# Designing a nanobody against an HPt domain-containing protein

The target is an HPt domain-containing protein from an Alphaproteobacteria bacterium.

Target sequence: MGYDVDVIDLDMLKQVQTLLKERWPELVDGYLESATTYIDNIKNGLVDGDAHVVSSNAHPLKSSSSGIGIVSVGEIAGAIEDGAKGAIENGADMSHLDDLVLLLDDAFQRAVPRLRATVGECASV

Starting nanobody, numbered sequentially: DVQLQESGGGLVQAGGSLRLSCAASGSLLSMFMVGWWRQAPGKEREFVARILGGRSTRLADSVKGRFTISIDSAENTLALQMNRLKPEDTAVYYCFARDRGKYWGQGTQVTVSS

The two are predicted to dock like this:
């Protein structure tokens, strides 16, 4: 296994958070909702053997995760996209994607509480 | 939490058959993945067979044509039918289930003698 499931680029995450200010909670909520949908669709695509569904959902998950510093999710989603493209283009076997999808789910589950913690910080009154 | 308990292991001569069973406390059909892994002494745990979404089956190349994986939905058990067993199939066999969490059984020993 060449992927670490627990990597977040904290400097990048903080830069985006600082840029968005009061809109950061909206971005976090939107990201978590979209990523959950993409992961569910990737899982269903894999169950169905549908490489187009896998690829078309892995691509936006990669882009959105990388764009805010959720490195592990982005890298694993990229690997899943590449494997699905190989199946589409060359008839390559998708069986190795089983392991990558398990790692993806692990990485996302680890990222959720860390990302929500950046929204839930508030001072006691 | 899903609890998994394997049974059906034992000693068998080469060419023989065994049927492993895995009882689960949660619905196997609702899991993303259920399956069997095995570990021989001194080796890493290796994939044997799995079912995705209760319907998409894959077996390792080394066991294709010899092993069959299935879910008995009425008993909520995962089965591994192992035919034409070889000494190379000797291992501890583990039941595995995955949804949000990962669940492993404690394992059952299969020993194939020449």
């Amino acid at each position: 296994m060449g992927y670490d499931v627990d990597v977040i680029d904290l400097d990048m995450l903080k830069q985006v958070q600082t840029l968005l200010k009061e809109r950061w909670p909206e971005l976090v909520d939107g990201y978590l909702e979209s990523a959950t949908t993409y992961i569910d669709n990737i899982k269903n695509g894999l169950v169905d053997g549908d490489a187009h569904v896998v690829s078309s959902n892995a691509h936006p998950l990669k882009s959105s995760s990388s764009g805010i510093g959720i490195v592990s999710v982005g890298e694993i989603a990229g690997a899943i996209e590449d494997g699905a493209k190989g199946a589409i283009e060359n008839g390559a076997d998708m069986s190795h994607l089983d392991d990558l999808v398990l790692l993806l789910d692990d990485a996302f589950q680890r990222a959720v509480p860390r990302l929500r913690a950046t929204v839930g910080e508030c001072a006691s009154v | 939490d899903v609890q998994l308990q394997e049974s059906g292991g034992g000693l068998v001569q080469a060419g023989g058959s065994l049927r492993l069973s895995c009882a689960a406390s949660g619905s196997l059909l609702s899991m993303f993945m259920v399956g069997w892994w095995r570990q021989a002494p001194g080796k890493e745990r290796e994939f044997v067979a799995r079912i995705l979404g209760g319907r998409s089956t894959r077996l390792a190349d080394s066991v294709k044509g010899r092993f069959t994986i299935s879910i008995d939905s009425a008993e909520n058990t995962l089965a591994l039918q192992m035919n034409r067993l070889k000494p190379e199939d000797t291992a501890v066999y583990y039941c595995f289930a995955r949804d949000r969490g990962k669940y492993w059984g404690q394992g059952t020993q299969v020993t194939v003698s020449s």

All structures and binding outcomes here are inferred by computation, not measured.

## Design 1

Problem: What does R58Q, in the binder's CDR2, do to the starting design?

Solution: It is predicted to be harmful. Arg58 forms a salt bridge with target Asp98, which neutral glutamine cannot keep. That loss is the likely cause, though the variant has no reliable pose to examine.

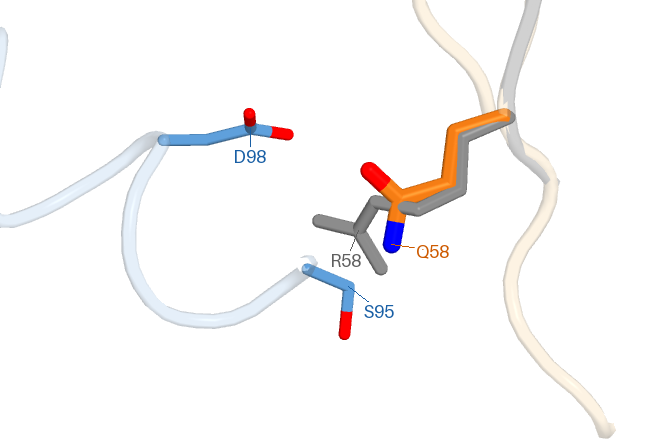
R58Q laid onto the earlier pose, with the old side chain gray, the new one orange, and target Ser95 and Asp98 blue. Throughout, dashed lines are the polar contacts of just the one model drawn; the discussion ignores those that don't recur across predictions.

## Design 2

Problem: How does F32E, in CDR1, fare?

Solution: The design ranks lower than the start. Phe32 rests against target Lys43, Val47 and Val101. The model cannot place the variant with confidence, but a carboxylate probably suits this largely nonpolar patch poorly.

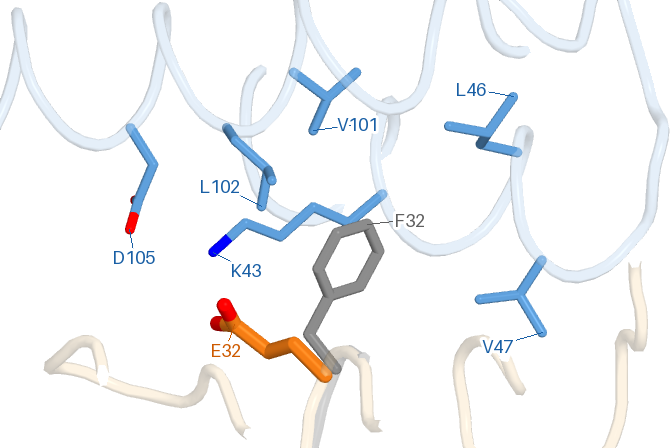
F32E laid onto the earlier pose, beside target Lys43, Val47 and Val101.

## Design 3

Problem: What follows from L52R/R100Y, in CDR2 and CDR3?

Solution: By the model, binding becomes less likely. Binder Leu52 touches target Leu46, while Arg100 has no steady partner. Charging a hydrophobic contact may be the cost, but the pose is uncertain and neither mutation is tested alone.

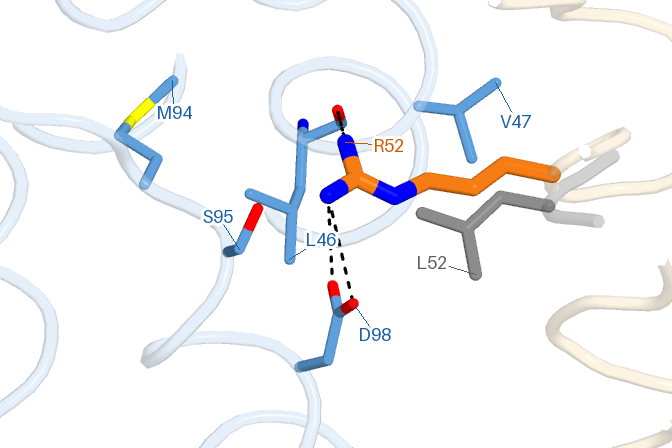
L52R near target Leu46, Val47 and Asp98.

## Design 4

Problem: Where does M33W/F96V/R98K, spanning CDR1 and CDR3, rank?

Solution: It ranks lower, so the start remains the incumbent. All three original residues lie against target Leu102, and binder Arg98 also pairs with target Asp105 and Asp106. Resizing them together may spoil the fit, though no dependable pose shows how.

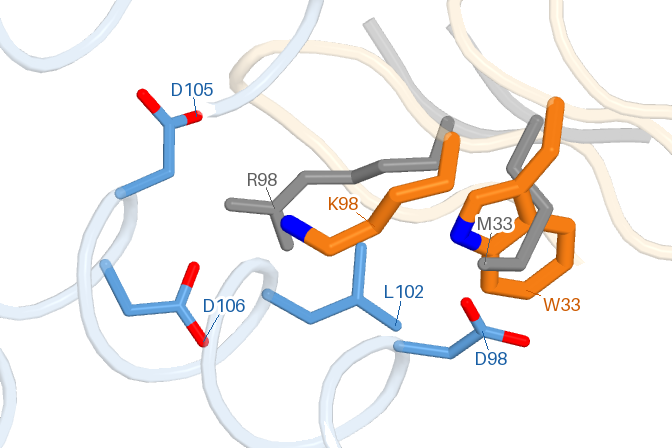
R98K and M33W laid onto the earlier pose, near target Asp98, Leu102, Asp105 and Asp106.

## Design 5

Problem: What does R50K/F96H/R98P, in CDR2 and CDR3, do?

Solution: The design ranks far higher and becomes the incumbent. Lys50 keeps the salt bridge to target Asp98 and also packs against it. Pro98 retains contact with target Leu102 without arginine's salt bridges, and His96 has no lasting contact.

The binder shifts: its Ser56 gains a hydrogen bond to the backbone of target Val47, its Leu52 leaves target Leu46, and its Lys102 leaves target Asp106. The new seating may outweigh these losses, but no single mutation can take the credit.

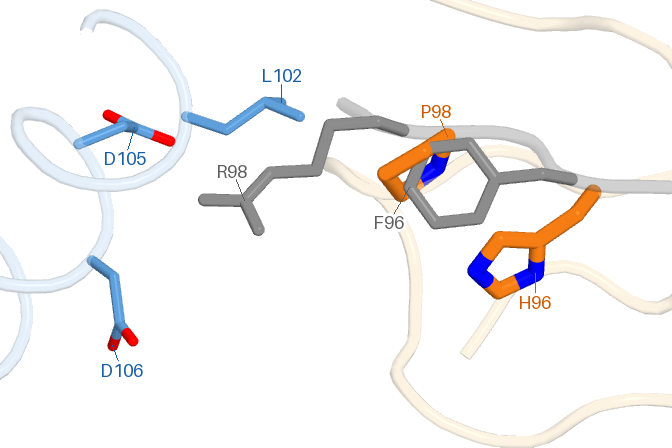
R98P and F96H near target Leu102, Asp105 and Asp106.

## Design 6

Problem: How does the incumbent respond to F32W?

Solution: The modelled interaction gets stronger, and the mutation is kept. Phe32 touches target Lys43, Val47, Val101 and Leu102. Tryptophan trades Val47 for Leu46 and Asp98 and adds a hydrogen bond to the Lys43 backbone. Its larger ring, with an NH donor that phenylalanine lacks, plausibly explains the gain.

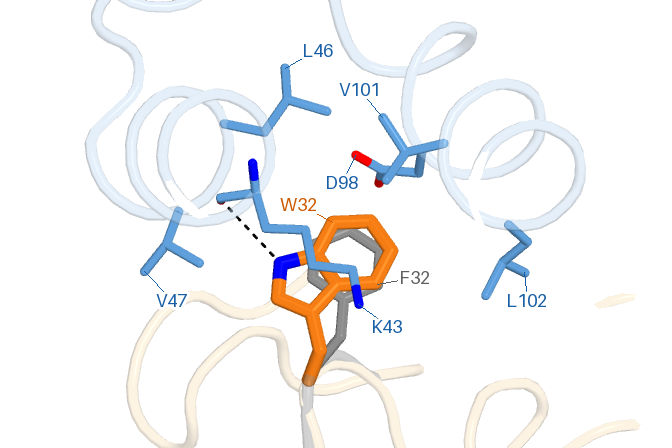
F32W among target Lys43, Leu46, Val47, Asp98, Val101 and Leu102.

## Design 7

Problem: What happens with K50L/L52I/G53P, all in CDR2?

Solution: A much weaker binder is expected. Leucine cannot reproduce the salt bridge from Lys50 to target Asp98. Leu52 and Gly53 only graze the target, although proline could distort their loop. With no trustworthy pose, both explanations are tentative.

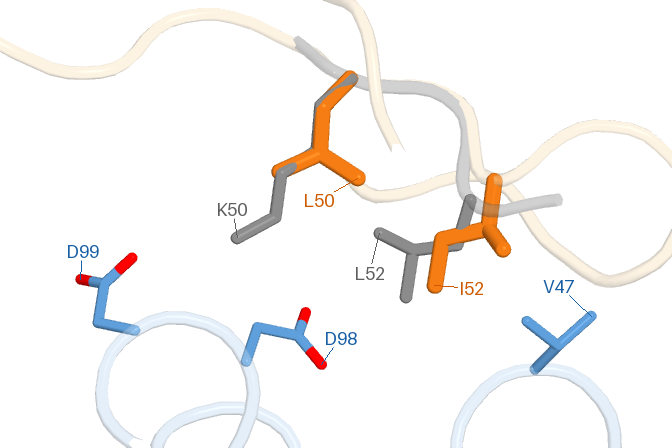
K50L and L52I laid onto the earlier pose, near target Val47, Asp98 and Asp99.

## Design 8

Problem: How does W32F/K50R/K102S compare with the incumbent?

Solution: It ranks far lower. Phe32 loses the hydrogen bond to target Lys43 and the packing with Leu46 and Asp98. Arg50 forms salt bridges with target Asp98 and Asp99, while binder position 102 has no steady contact either way. Losing tryptophan is the likeliest cost, given design 6.

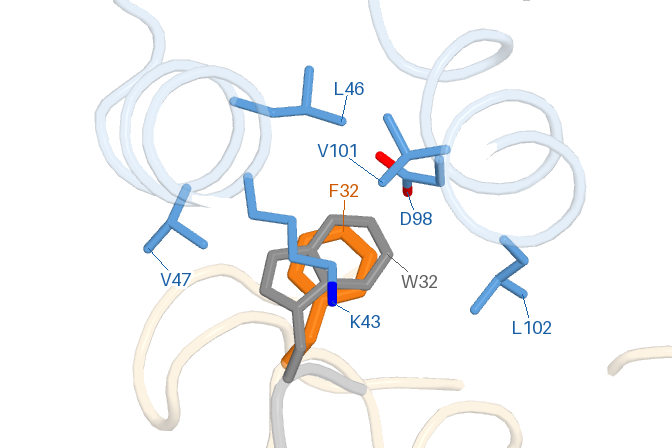
W32F among target Lys43, Leu46, Val47, Asp98, Val101 and Leu102.

## Design 9

Problem: What is the effect of L52H/D99K?

Solution: The pair is predicted to be very harmful. Binder Leu52 only brushes target Val47 and Asp98, and binder Asp99 only brushes target Leu102 and Asp105. These faint contacts do not explain the drop, and the variant's placement is unresolved.

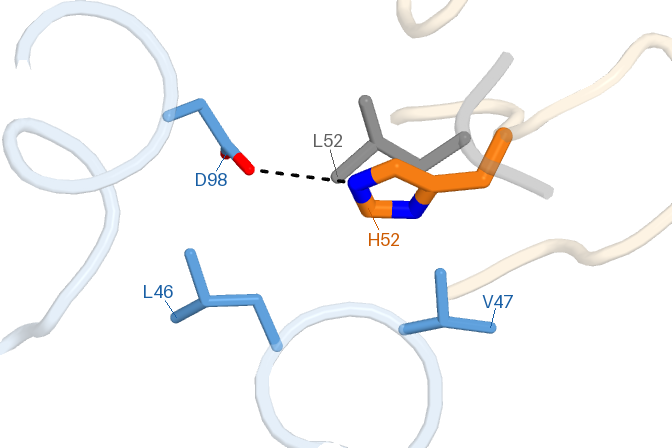
L52H near target Leu46, Val47 and Asp98.

## Design 10

Problem: What comes of R55K/D99L, in CDR2 and CDR3?

Solution: This design is more likely to bind, by the model, and takes over as incumbent. Lys55 preserves arginine's packing with target Val47 and salt bridge to Asp48. Leu99 settles against target Lys43, Leu102 and Asp105, where aspartate made little contact. Replacing a negative charge near Asp105 with nonpolar surface probably helps, though that mutation is not isolated.

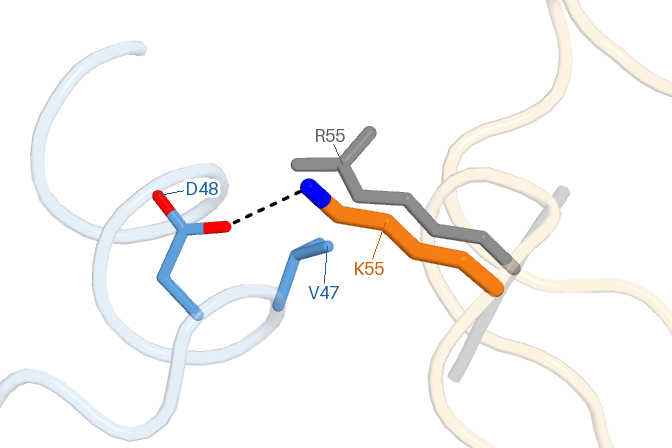
R55K beside target Val47 and Asp48.

## Design 11

Problem: Which way does G53F/R58K move the prediction?

Solution: The modelled interaction gets much weaker. Phe53 reaches target Lys43 and Val47, where glycine hardly touched, but Lys58 exchanges the salt bridge to target Asp98 for packing and a hydrogen bond with Ser95. As in design 1, the lost bridge is a plausible cause: lysine may lack arginine's reach.

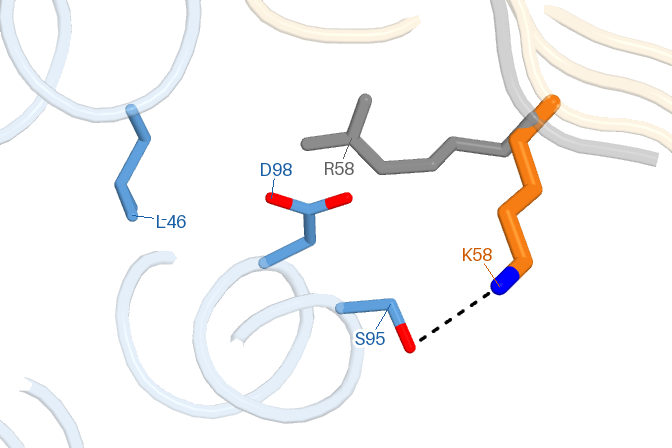
R58K near target Leu46, Ser95 and Asp98.

## Design 12

Problem: What should we expect from W32F/R58Y/L99D?

Solution: The model makes binding far less likely. Phe32 gives up the hydrogen bond to target Lys43, Tyr58 leans on target Ser95 without bridging to Asp98, and binder Asp99 scarcely meets target Leu102. Binder Lys102 also approaches the like-charged target Arg110. Any of these could contribute.

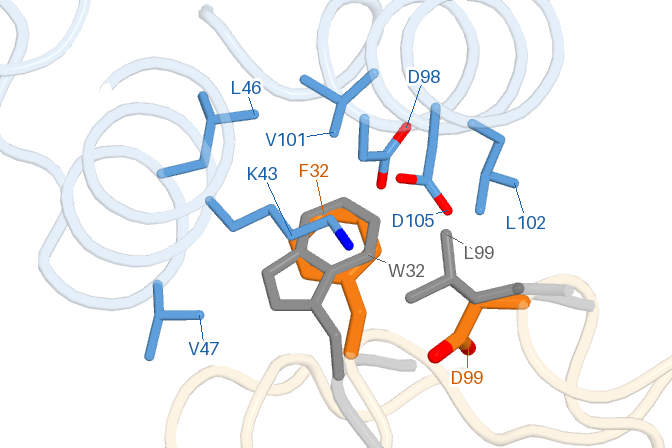
W32F and L99D near target Lys43, Val101, Leu102 and Asp105.

## Design 13

Problem: How does G53S/R100K fare?

Solution: It ranks far below the incumbent. There, binder Arg100 forms a salt bridge with target Asp105, despite lying near target Lys43; Lys100 loses that bridge. Ser53, like glycine, just skims target Val47. Binder Lys55 also loses target Val47 and Asp48, and Trp32 switches its hydrogen bond to the backbone of target Asp98. Small substitutions thus seem to unsettle the wider interface.

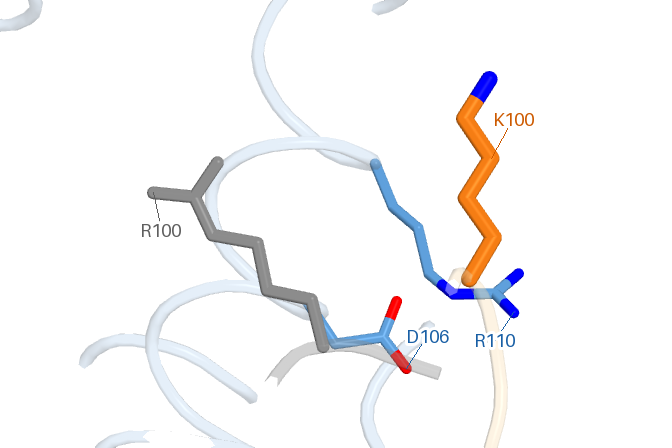
R100K near target Asp106 and Arg110, with the old binder laid onto the new pose.

## Design 14

Problem: What does K50R/G101T do?

Solution: The pair is predicted to be helpful, and both mutations carry forward. Arg50 keeps lysine's contacts with target Asp98 and adds a hydrogen bond to the Ser95 backbone. Binder Leu52 gains packing with target Leu46, as does Arg58 with Ser95. Thr101, like glycine, has no steady partner. Arginine's extra donors may explain the gain, which suggests K50R is not the main fault in design 8, although threonine could act indirectly.

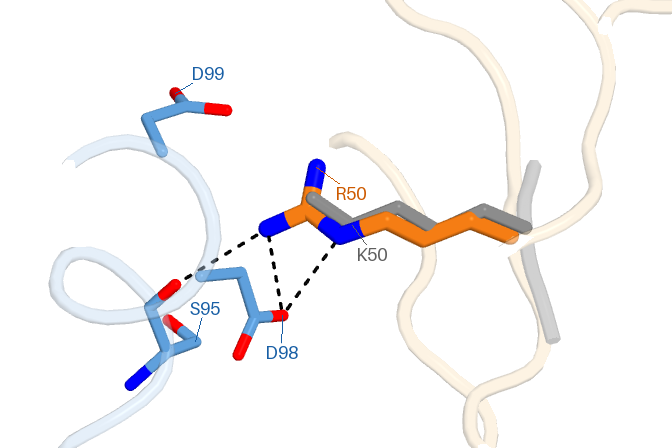
K50R beside target Ser95, Asp98 and Asp99.

## Design 15

Problem: Where does L52R/L99N stand?

Solution: It is expected to be a far weaker binder. In the incumbent, Leu52 sits against target Leu46, Val47 and Asp98, and Leu99 against target Leu102 and Asp105. Polar replacements probably sacrifice this packing, though the model finds no convincing arrangement.

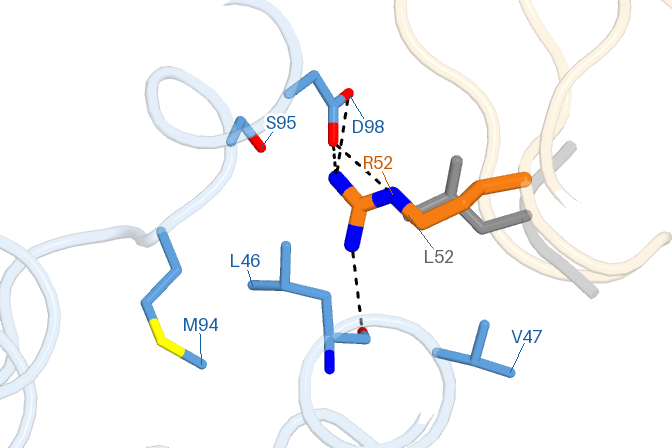
L52R near target Leu46, Val47, Ser95 and Asp98.

## Design 16

Problem: What results from W32Y/R50S/R58N?

Solution: The design ranks much lower. Tyr32 keeps the hydrogen bond to target Lys43 but loses Leu46, Asp98 and Leu102 while gaining Val47. The short, neutral Ser50 and Asn58 forfeit the salt bridges to target Asp98, and binder Leu52 slips off target Leu46 and Val47. Lost charge pairing and packing probably both matter.

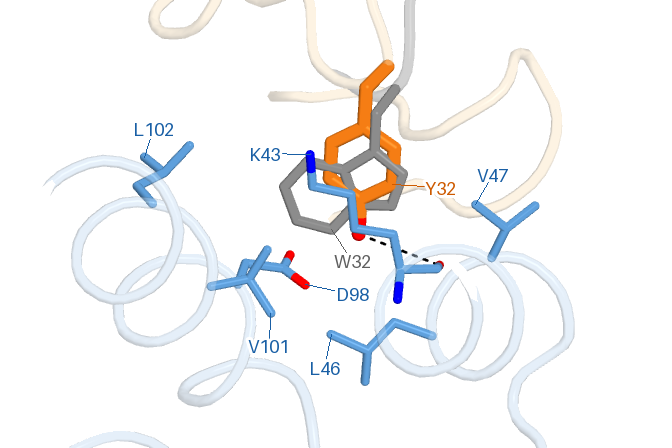
W32Y among target Lys43, Leu46, Val47, Asp98, Val101 and Leu102.

## What the target wants

Design 14 is the best overall, ranking far above the start with a confidently predicted interface. It carries F32W/R55K/F96H/R98P/D99L/G101T, with position 50 back at arginine.

Final sequence: DVQLQESGGGLVQAGGSLRLSCAASGSLLSMWMVGWWRQAPGKEREFVARILGGKSTRLADSVKGRFTISIDSAENTLALQMNRLKPEDTAVYYCHAPLRTKYWGQGTQVTVSS

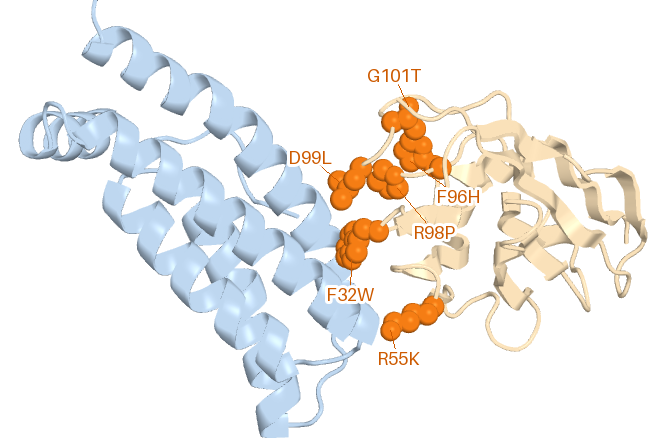
The final complex, with the target pale blue, the binder pale orange and side chains that differ from the start as orange spheres.

The predictions favor nonpolar packing on the target's helices, flanked by positive charges. Tryptophan at binder position 32 covers target Leu46, Val101 and Leu102 and hydrogen-bonds to the Lys43 backbone. Binder Met33, Pro98 and Leu99 gather around target Leu102, while Leu52 covers target Leu46 and Val47. Arginines at binder positions 50 and 58 pair with target Asp98, and lysine also serves at 50. Binder Lys55 pairs with target Asp48, and Ser56 bonds to the backbone of target Val47.

The predictions disfavor an acid or a smaller ring at binder position 32, and any tested replacement of Arg58. On the less direct evidence of combined mutations, they also argue against neutral residues at 50, polar ones at 52 or 99, and replacing Gly53.